A phenylalanine just ahead of a beta strand is the landmark of this site on an alpha/beta hydrolase-fold protein from Streptomyces. A 93-residue minibinder pairs its first strand with that target strand and lays its first helix across the largely hydrophobic helices nearby. All structures and binding outcomes here are computed predictions, and none comes from an assay.

Target: DGDLAGMKAVLKHPDKFKAAIASGPDFFPDSPLWKGHDKERDENDPKLLAKDLIARKGPDVYIAFQYGTREDPITINGVKNFVAQYGNGPVHTSVKEIPGGKHDAATYVPSMGQGPIQFISEQLSDPIPAF

Starting binder: MVIIVLSKNVTRRVLQQLLRLLPNVLRALRGEEPRIRLRPIPPGAMEKVIMRPADGNASLRVESNEDGELDITATNLDIEQDEDGNVTIRRRR

Folding the sequences together gives this model.
């Protein structure tokens, strides 16, 4: 179970939040079970939130994704599909695949300093100089 | 699980503090005593770190505020600040 809170914060409130690191995130699959629940989906599905932000030409936001190669294919493909469809501005993305990694903090925490934070640092006017 | 959400005012200093936090978080998740301390979060900073455990253990959420400081809130972790302002994070027993 990934946590969508960071993505939701950035995608819904780009006036306040600039960047998030999303580690092993869950994505809501398309399903006819969403019939009649459009408002709940519109407010919580990161794919629809991203689509809306792109359509209204919102401000640039940055999401650094990571996942382990031993994670559930739903997670891995969800990240790849999100990046392919929505990750080319104003939603900007990076992806780090962690060899041998599982869906746990021991996979994600050491990895964050080896790419995801660098991606965000590069977006600052005064980035970390020697990463 | 560690959730990182950064405000539009995020700075180099915030990212450097986050980098220093990471080994402390990892040691806490392994049940080890932390070795690296962070400077305190100023009063009035937007909280917080909220974590959902990836494996059902401890969690940490790190968020920067408009002043460019980290807000740290933890679930199933003890966060302590000593008289010199050093922050330690330890797994709750």
């Amino acid at each position: 179970d990934g946590d969508l809170a960071g993505m939701k914060a950035v995608l819904k409130h780009p006036d306040k939040f600039k960047a998030a690191i999303a580690s092993g995130p869950d994505f809501f699959p398309d399903s006819p079970l969403w019939k009649g629940h459009d408002k709940e989906r519109d407010e919580n599905d990161p794919k629809l939130l991203a689509k809306d932000l792109i359509a209204r030409k919102g401000p640039d936001v940055y999401i650094a994704f990571q996942y382990g190669t031993r994670e559930d294919p739903i997670t891995i493909n969800g990240v790849k599909n999100f990046v392919a469809q929505y990750g080319n501005g104003p939603v900007h993305t990076s992806v780090k695949e962690i060899p041998g990694g599982k869906h746990d903090a021991a996979t994600y925490v050491p990895s964050m300093g080896q790419g995801p934070i660098q991606f965000i640092s590069e977006q600052l006017s005064d980035p970390i100089p020697a990463f | 699980m560690v959730i990182i959400v950064l405000s539009k005012n995020v700075t180099r200093r915030v990212l450097q503090q986050l980098l220093r936090l990471l080994p402390n978080v990892l040691r806490a998740l392994r049940g080890e005593e932390p070795r690296i301390r962070l400077r305190p979060i100023p009063p009035g900073a937007m909280e917080k770190v909220i974590m959902r455990p990836a494996d059902g253990n401890a969690s940490l959420r790190v968020e920067s505020n408009e002043d460019g400081e980290l807000d740290i809130t933890a679930t199933n972790l003890d966060i302590e600040q000593d008289e010199d302002g050093n922050v330690t994070i330890r797994r709750r027993r």

Each round changes the parent, the best binder so far. Three-letter names denote target residues unless marked as the binder's.

## Round 1

Q: In the first strand, leucine 6 pairs with the Lys18 and Ala19 backbone and touches Ile120. Helix leucine 26 meets Ala106 and Pro110. What follows from changing leucine 6 to glycine and leucine 26 to proline?

A: Predicted binding is far weaker, and no reliable pose emerges. Glycine may loosen the strand, and proline may disrupt the helix.

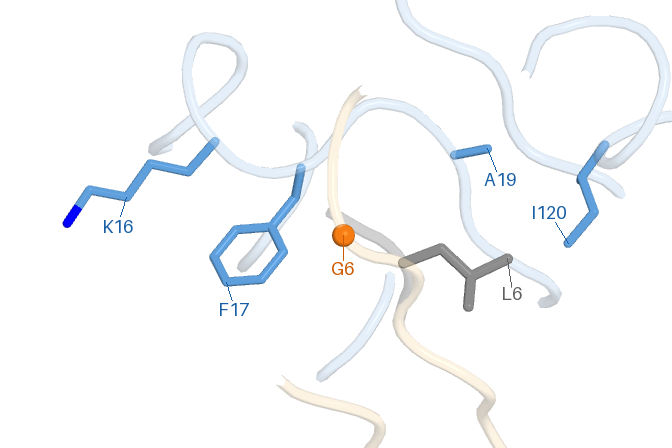
Leucine 6 to glycine near Ala19 and Ile120, with the old side chain gray, the new residue orange and target residues blue. Here and below, any dashes link polar atoms that lie close in one sampled model; only those that persist from model to model count as bonds in the text.

## Round 2

Q: Strand serine 7 grazes Phe17, while third-strand arginine 52 has no lasting partner. What about leucine 6 to alanine, serine 7 to valine and arginine 52 to asparagine?

A: The design ranks far worse and cannot be placed confidently. Alanine may be too short to reach Ile120, though its effect is not isolated.

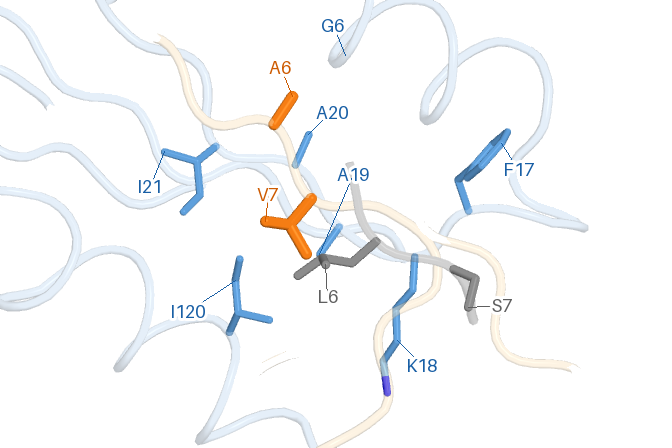
Leucine 6 to alanine and serine 7 to valine, overlaid on the parent's pose near Phe17, Ala19 and Ile120.

## Round 3

Q: Strand isoleucine 4 touches Ile21 and Met112, and helix arginine 12 forms a salt bridge with Asp126. How do isoleucine 4 to valine, arginine 12 to glycine and leucine 26 to phenylalanine fare?

A: Predicted affinity increases, and all three are kept. Valine and phenylalanine retain their predecessors' partners, while glycine trades the salt bridge for a backbone hydrogen bond. These contacts leave the gain unexplained.

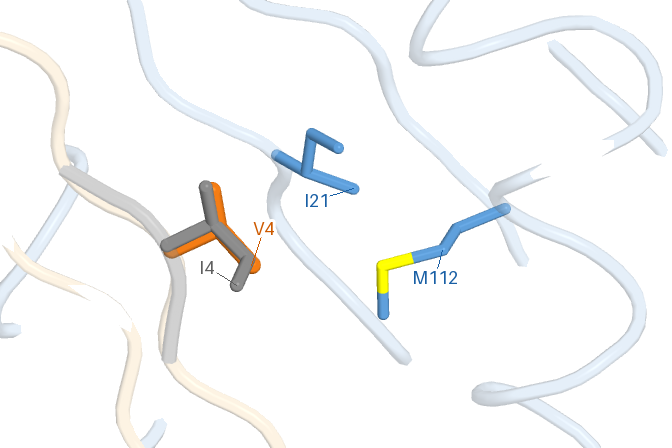
Isoleucine 4 to valine beside Ile21 and Met112.

## Round 4

Q: Loop threonine 11 brushes Leu124 and Asp126. Helix proline 23 and strand methionine 46 lack steady partners. What comes of threonine 11 to aspartate, proline 23 to glutamine and methionine 46 to leucine?

A: The variant ranks better and becomes the parent, although aspartate sits near the like-charged Asp126. Glutamine only grazes Val109, but replacing proline may steady the helix.

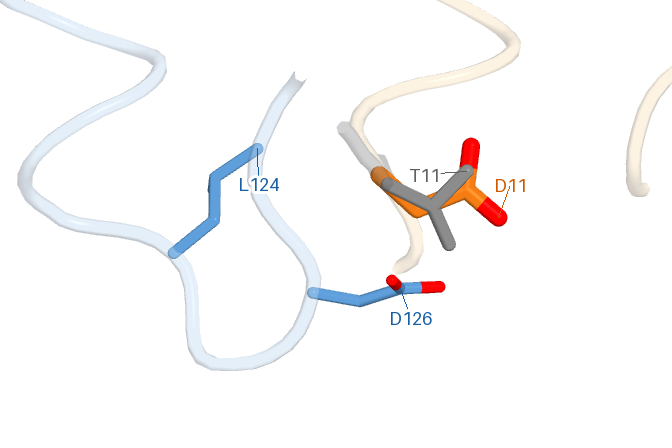
Threonine 11 to aspartate near Leu124 and Asp126.

## Round 5

Q: Loop lysine 8 hydrogen-bonds to the Pro14 and Lys16 backbone, and strand arginine 61 makes no lasting contact. What about leucine 6 to alanine, lysine 8 to serine and arginine 61 to valine?

A: Predicted affinity decreases sharply, leaving no dependable pose. Shortening position 6 is again a suspect, as is losing the lysine.

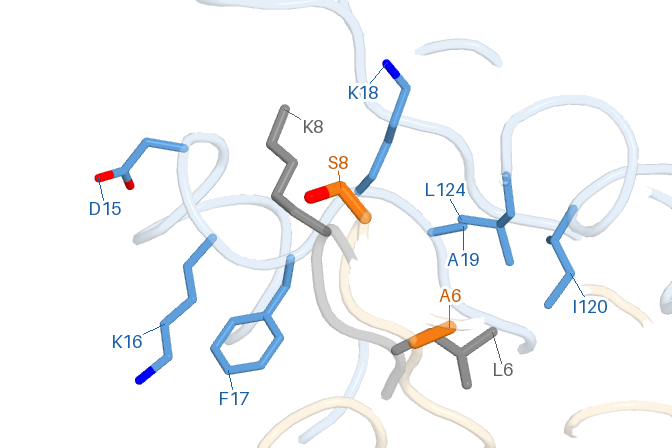
Leucine 6 to alanine and lysine 8 to serine near Asp15, Lys16 and Ala19.

## Round 6

Q: Glycine 12 bonds to the Asp126 backbone, and strand glutamate 47 rests on Phe17. What do glycine 12 to lysine and glutamate 47 to phenylalanine do?

A: Predicted binding is stronger, and both carry forward. Lysine lies along Leu124 and Ser125, bonds to the Ser125 backbone and forms a salt bridge with Asp126. Phenylalanine finds no steady partner, so lysine seems the likelier contributor.

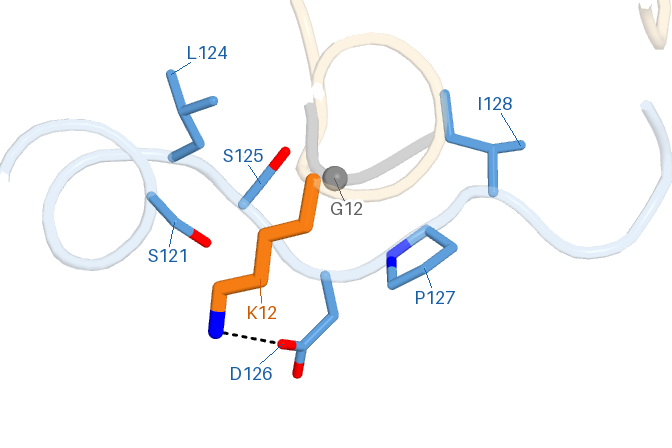
Glycine 12 to lysine beside Leu124, Ser125 and Asp126.

## Round 7

Q: Leucine 6 now makes only backbone bonds. Aspartate 11 contacts Pro127 and Ile128, and helix arginine 13 touches Pro127 and Phe131. How do leucine 6 to methionine, aspartate 11 to asparagine and arginine 13 to glutamine fare?

A: The design ranks worse. Methionine reaches Ala19 and Ile120, but asparagine loses the Ile128 hydrogen bond and glutamine disengages. A looser hold on the target's tail may contribute.

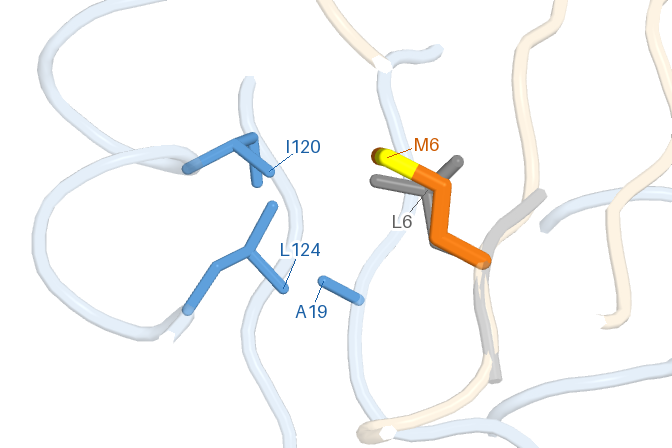
Leucine 6 to methionine near Ala19, Ile120 and Leu124.

## Round 8

Q: Strand isoleucine 3 touches Asp3, and helix leucine 22 meets Val109. What follows from isoleucine 3 to aspartate, leucine 6 to tyrosine and leucine 22 to tyrosine?

A: The set is predicted to be very damaging, and its placement is uncertain. The rings may crowd the interface, and aspartate may repel Asp3.

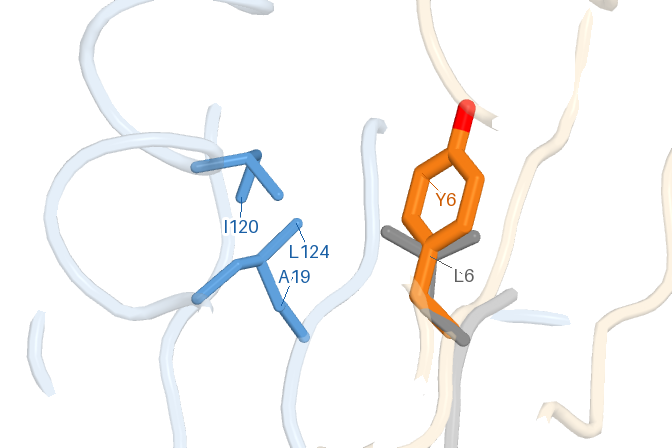
Leucine 6 to tyrosine near Ala19, Ile120 and Leu124.

## Round 9

Q: Phenylalanine 26 covers Ala105, Ala106 and Val109, while binder positions 11 and 13 touch Pro127. What about aspartate 11 to arginine, arginine 13 to glutamine and phenylalanine 26 to leucine?

A: They are predicted to be tolerated, ranking about level, and the parent stays. Arginine touches Asp126 and glutamine loses contact. Leucine keeps the ring's partners, suggesting that aromaticity is optional here.

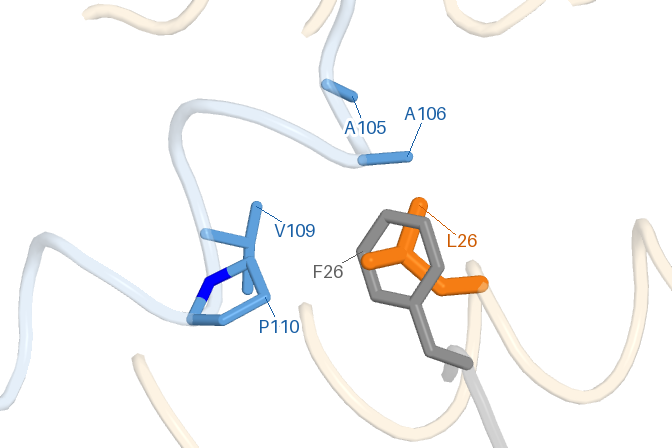
Phenylalanine 26 to leucine beside Ala105, Ala106 and Val109.

## Round 10

Q: Strand valine 2 nestles against Ala105, Tyr108 and Met112, and valine 4 against Ile21. What comes of valine 2 to glutamate, valine 4 to alanine and phenylalanine 26 to tyrosine?

A: Predicted binding is much weaker. The backbone bonds survive, but glutamate loses Met112, alanine loses its Ile21 packing and tyrosine loses Ala105. Strand pairing probably needs hydrophobic support.

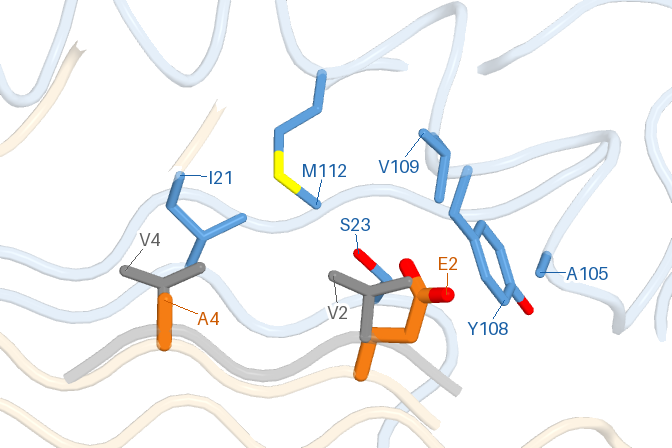
Valine 2 to glutamate and valine 4 to alanine near Ile21, Tyr108 and Met112.

## Round 11

Q: Valine 4 meets Ile21 through both backbone and side chain. What does valine 4 to isoleucine do alone?

A: Predicted affinity increases, so the starting residue returns. Its contacts match valine's, but the extra carbon may fill the space better. Round 3 may thus have improved despite its valine.

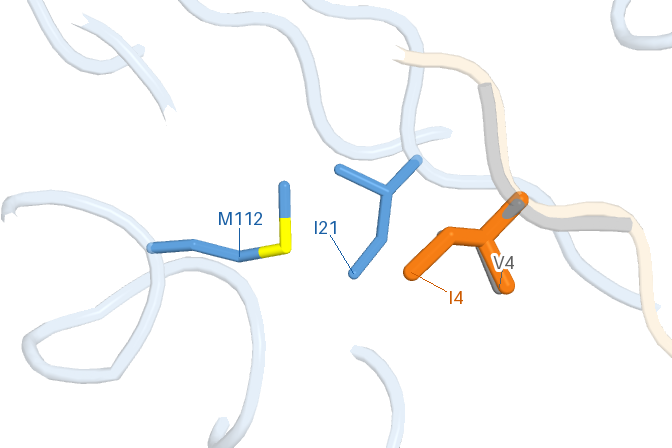
Valine 4 to isoleucine beside Ile21 and Met112.

## Round 12

Q: Terminal methionine 1 touches Asp3, with which arginine 52 now forms a salt bridge. Neighbouring proline 53 skims Asp104 and Ala105. How do methionine 1 to glutamine, arginine 52 to aspartate and proline 53 to alanine fare?

A: Together they are predicted to be advantageous, and all are kept. Glutamine and alanine make only glancing contacts, while aspartate gains a backbone bond with Ala105 that may anchor the third strand.

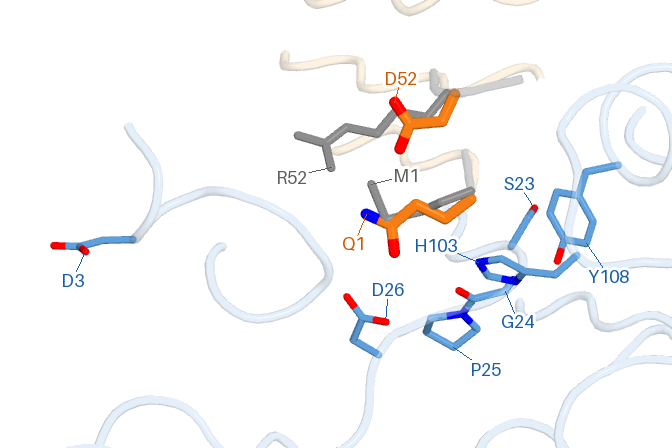
Methionine 1 to glutamine and arginine 52 to aspartate, with Asp3, His103 and Tyr108.

## Round 13

Q: Helix leucine 15 sits among Ile117, Ile120, Ser121 and Leu124, and leucine 22 against Val109. What about leucine 15 to valine and leucine 22 to histidine?

A: The variant ranks far worse, without a trustworthy pose. Shorter valine and more polar histidine probably suit this hydrophobic surface poorly.

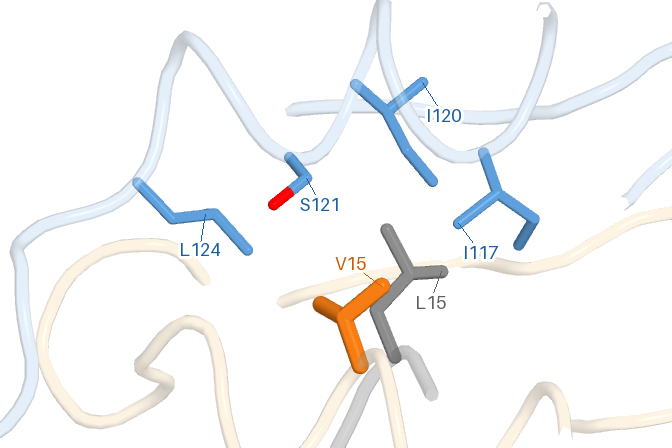
Leucine 15 to valine among Ile117, Ile120, Ser121 and Leu124.

## Round 14

Q: Aspartate 11 leans on Pro127. What does aspartate 11 to threonine do alone?

A: Predicted affinity decreases. Threonine only brushes Leu124 through Asp126, and binder Lys12 loses its packing on Leu124 and Ser125. Aspartate may help position the start of the helix.

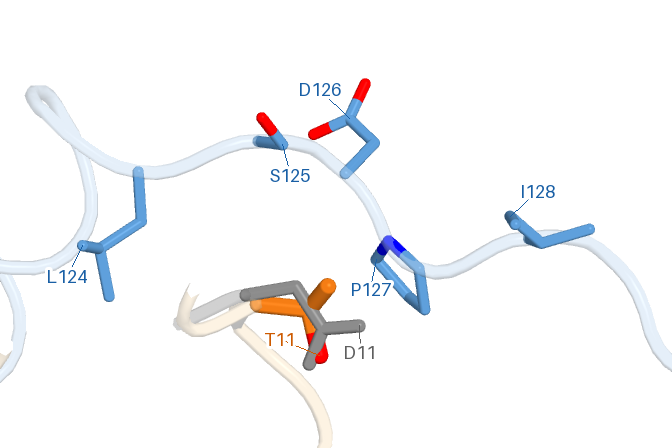
Aspartate 11 to threonine near Asp126 and Pro127.

## Round 15

Q: Helix leucine 19 spans Met112 and Ile117, while strand lysine 48 grazes Leu4. What follows from leucine 19 to valine and lysine 48 to tyrosine?

A: Predicted binding is far weaker. Valine loses Met112. Tyrosine reaches Phe17, but the binder's backbone bonds to Asp104 and Ala105 vanish, so either change could be responsible.

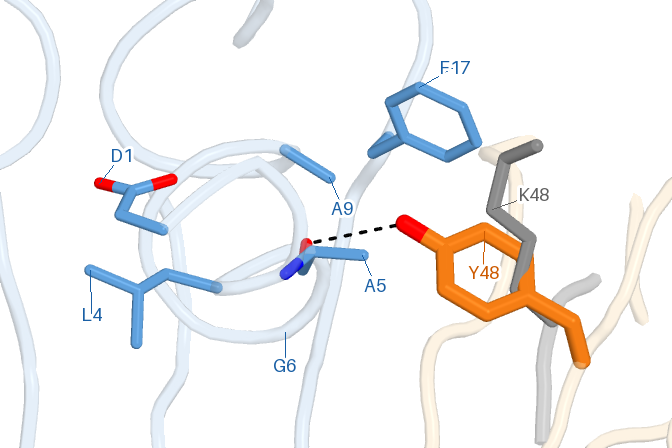
Lysine 48 to tyrosine near Leu4 and Phe17.

## Round 16

Q: Glutamine 1 skims His103 and its surroundings, isoleucine 4 holds Ile21, and lysine 12 pairs with Asp126. What about glutamine 1 to methionine, isoleucine 4 to leucine and lysine 12 to arginine?

A: The design ranks worse. Leucine adds Met112 and arginine adds hydrogen bonds to Ser121 and Leu124, so contacts do not explain the drop. Leucine's lower preference for strands might matter.

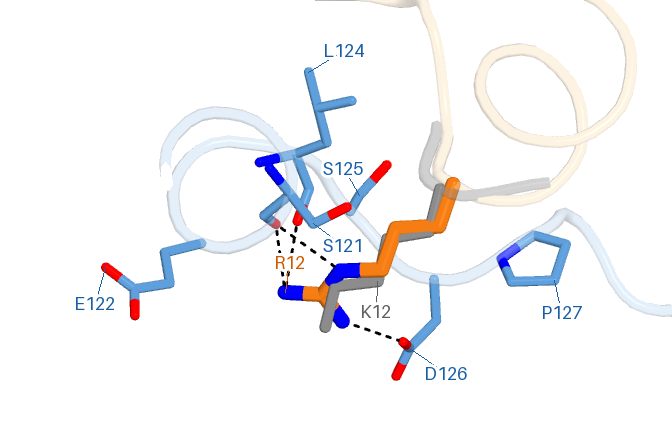
Lysine 12 to arginine beside Ser121, Leu124 and Asp126.

## Round 17

Q: Aspartate 11 touches Pro127, leucine 15 the Ile117 patch, and phenylalanine 26 the Ala106 patch. How do aspartate 11 to threonine, leucine 15 to glutamine and phenylalanine 26 to leucine fare?

A: Predicted affinity is about unchanged, and the parent stays. Threonine grazes Asp126, and leucine covers the ring's patch. Glutamine hydrogen-bonds to Ser121 and the Asp126 backbone, perhaps offsetting lost packing.

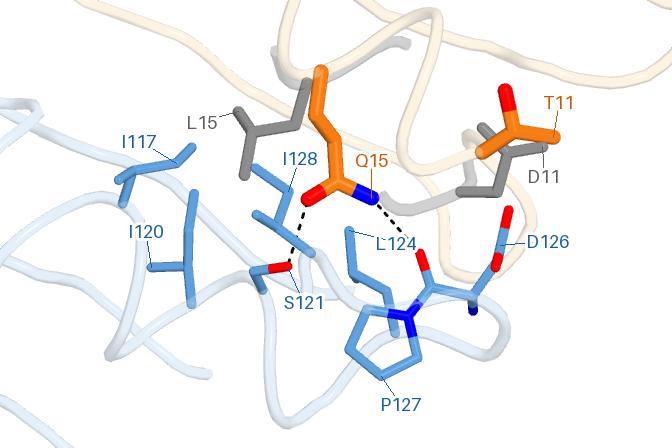
Leucine 15 to glutamine and aspartate 11 to threonine near Ser121, Asp126 and Pro127.

## What the predictions favor

The best design comes from round 12. It ranks far better than the start and has a confidently predicted interface.

Final binder: QVIIVLSKNVDKRVLQQLLRLLQNVFRALRGEEPRIRLRPIPPGALFKVIMDAADGNASLRVESNEDGELDITATNLDIEQDEDGNVTIRRRR

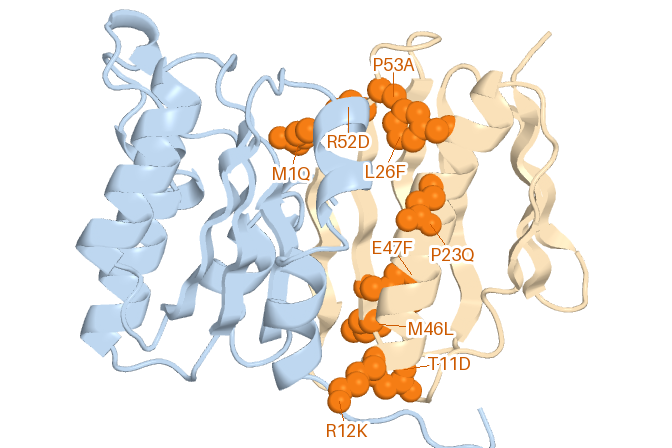
The final complex, with the target pale blue, the binder pale orange and side chains that differ from the start as orange spheres.

The predictions favor a hydrophobic strand, with binder Val2, Ile4 and Leu6 pairing along the target backbone from Ser23 to Lys18. Isoleucine outranks valine at position 4. Every variant replacing binder Leu6 ranks worse, though always alongside other changes.

On the helix, binder Leu15, Leu19, Leu22 and Phe26 cover the target from Ala105 to Leu124. In combination with other changes, leucine is tolerated at 26 and glutamine at 15. Binder Asp11, preferred over threonine, and positively charged binder Lys12 engage the loop around Asp126, while the backbone at binder positions 52 and 54 holds Ala105 and Asp104.

The predictions disfavor combinations that put tiny or acidic residues in the first strand, valine at 15 or 19, or polar rings at 6 or 22. Extra contacts alone do not ensure stronger predicted binding.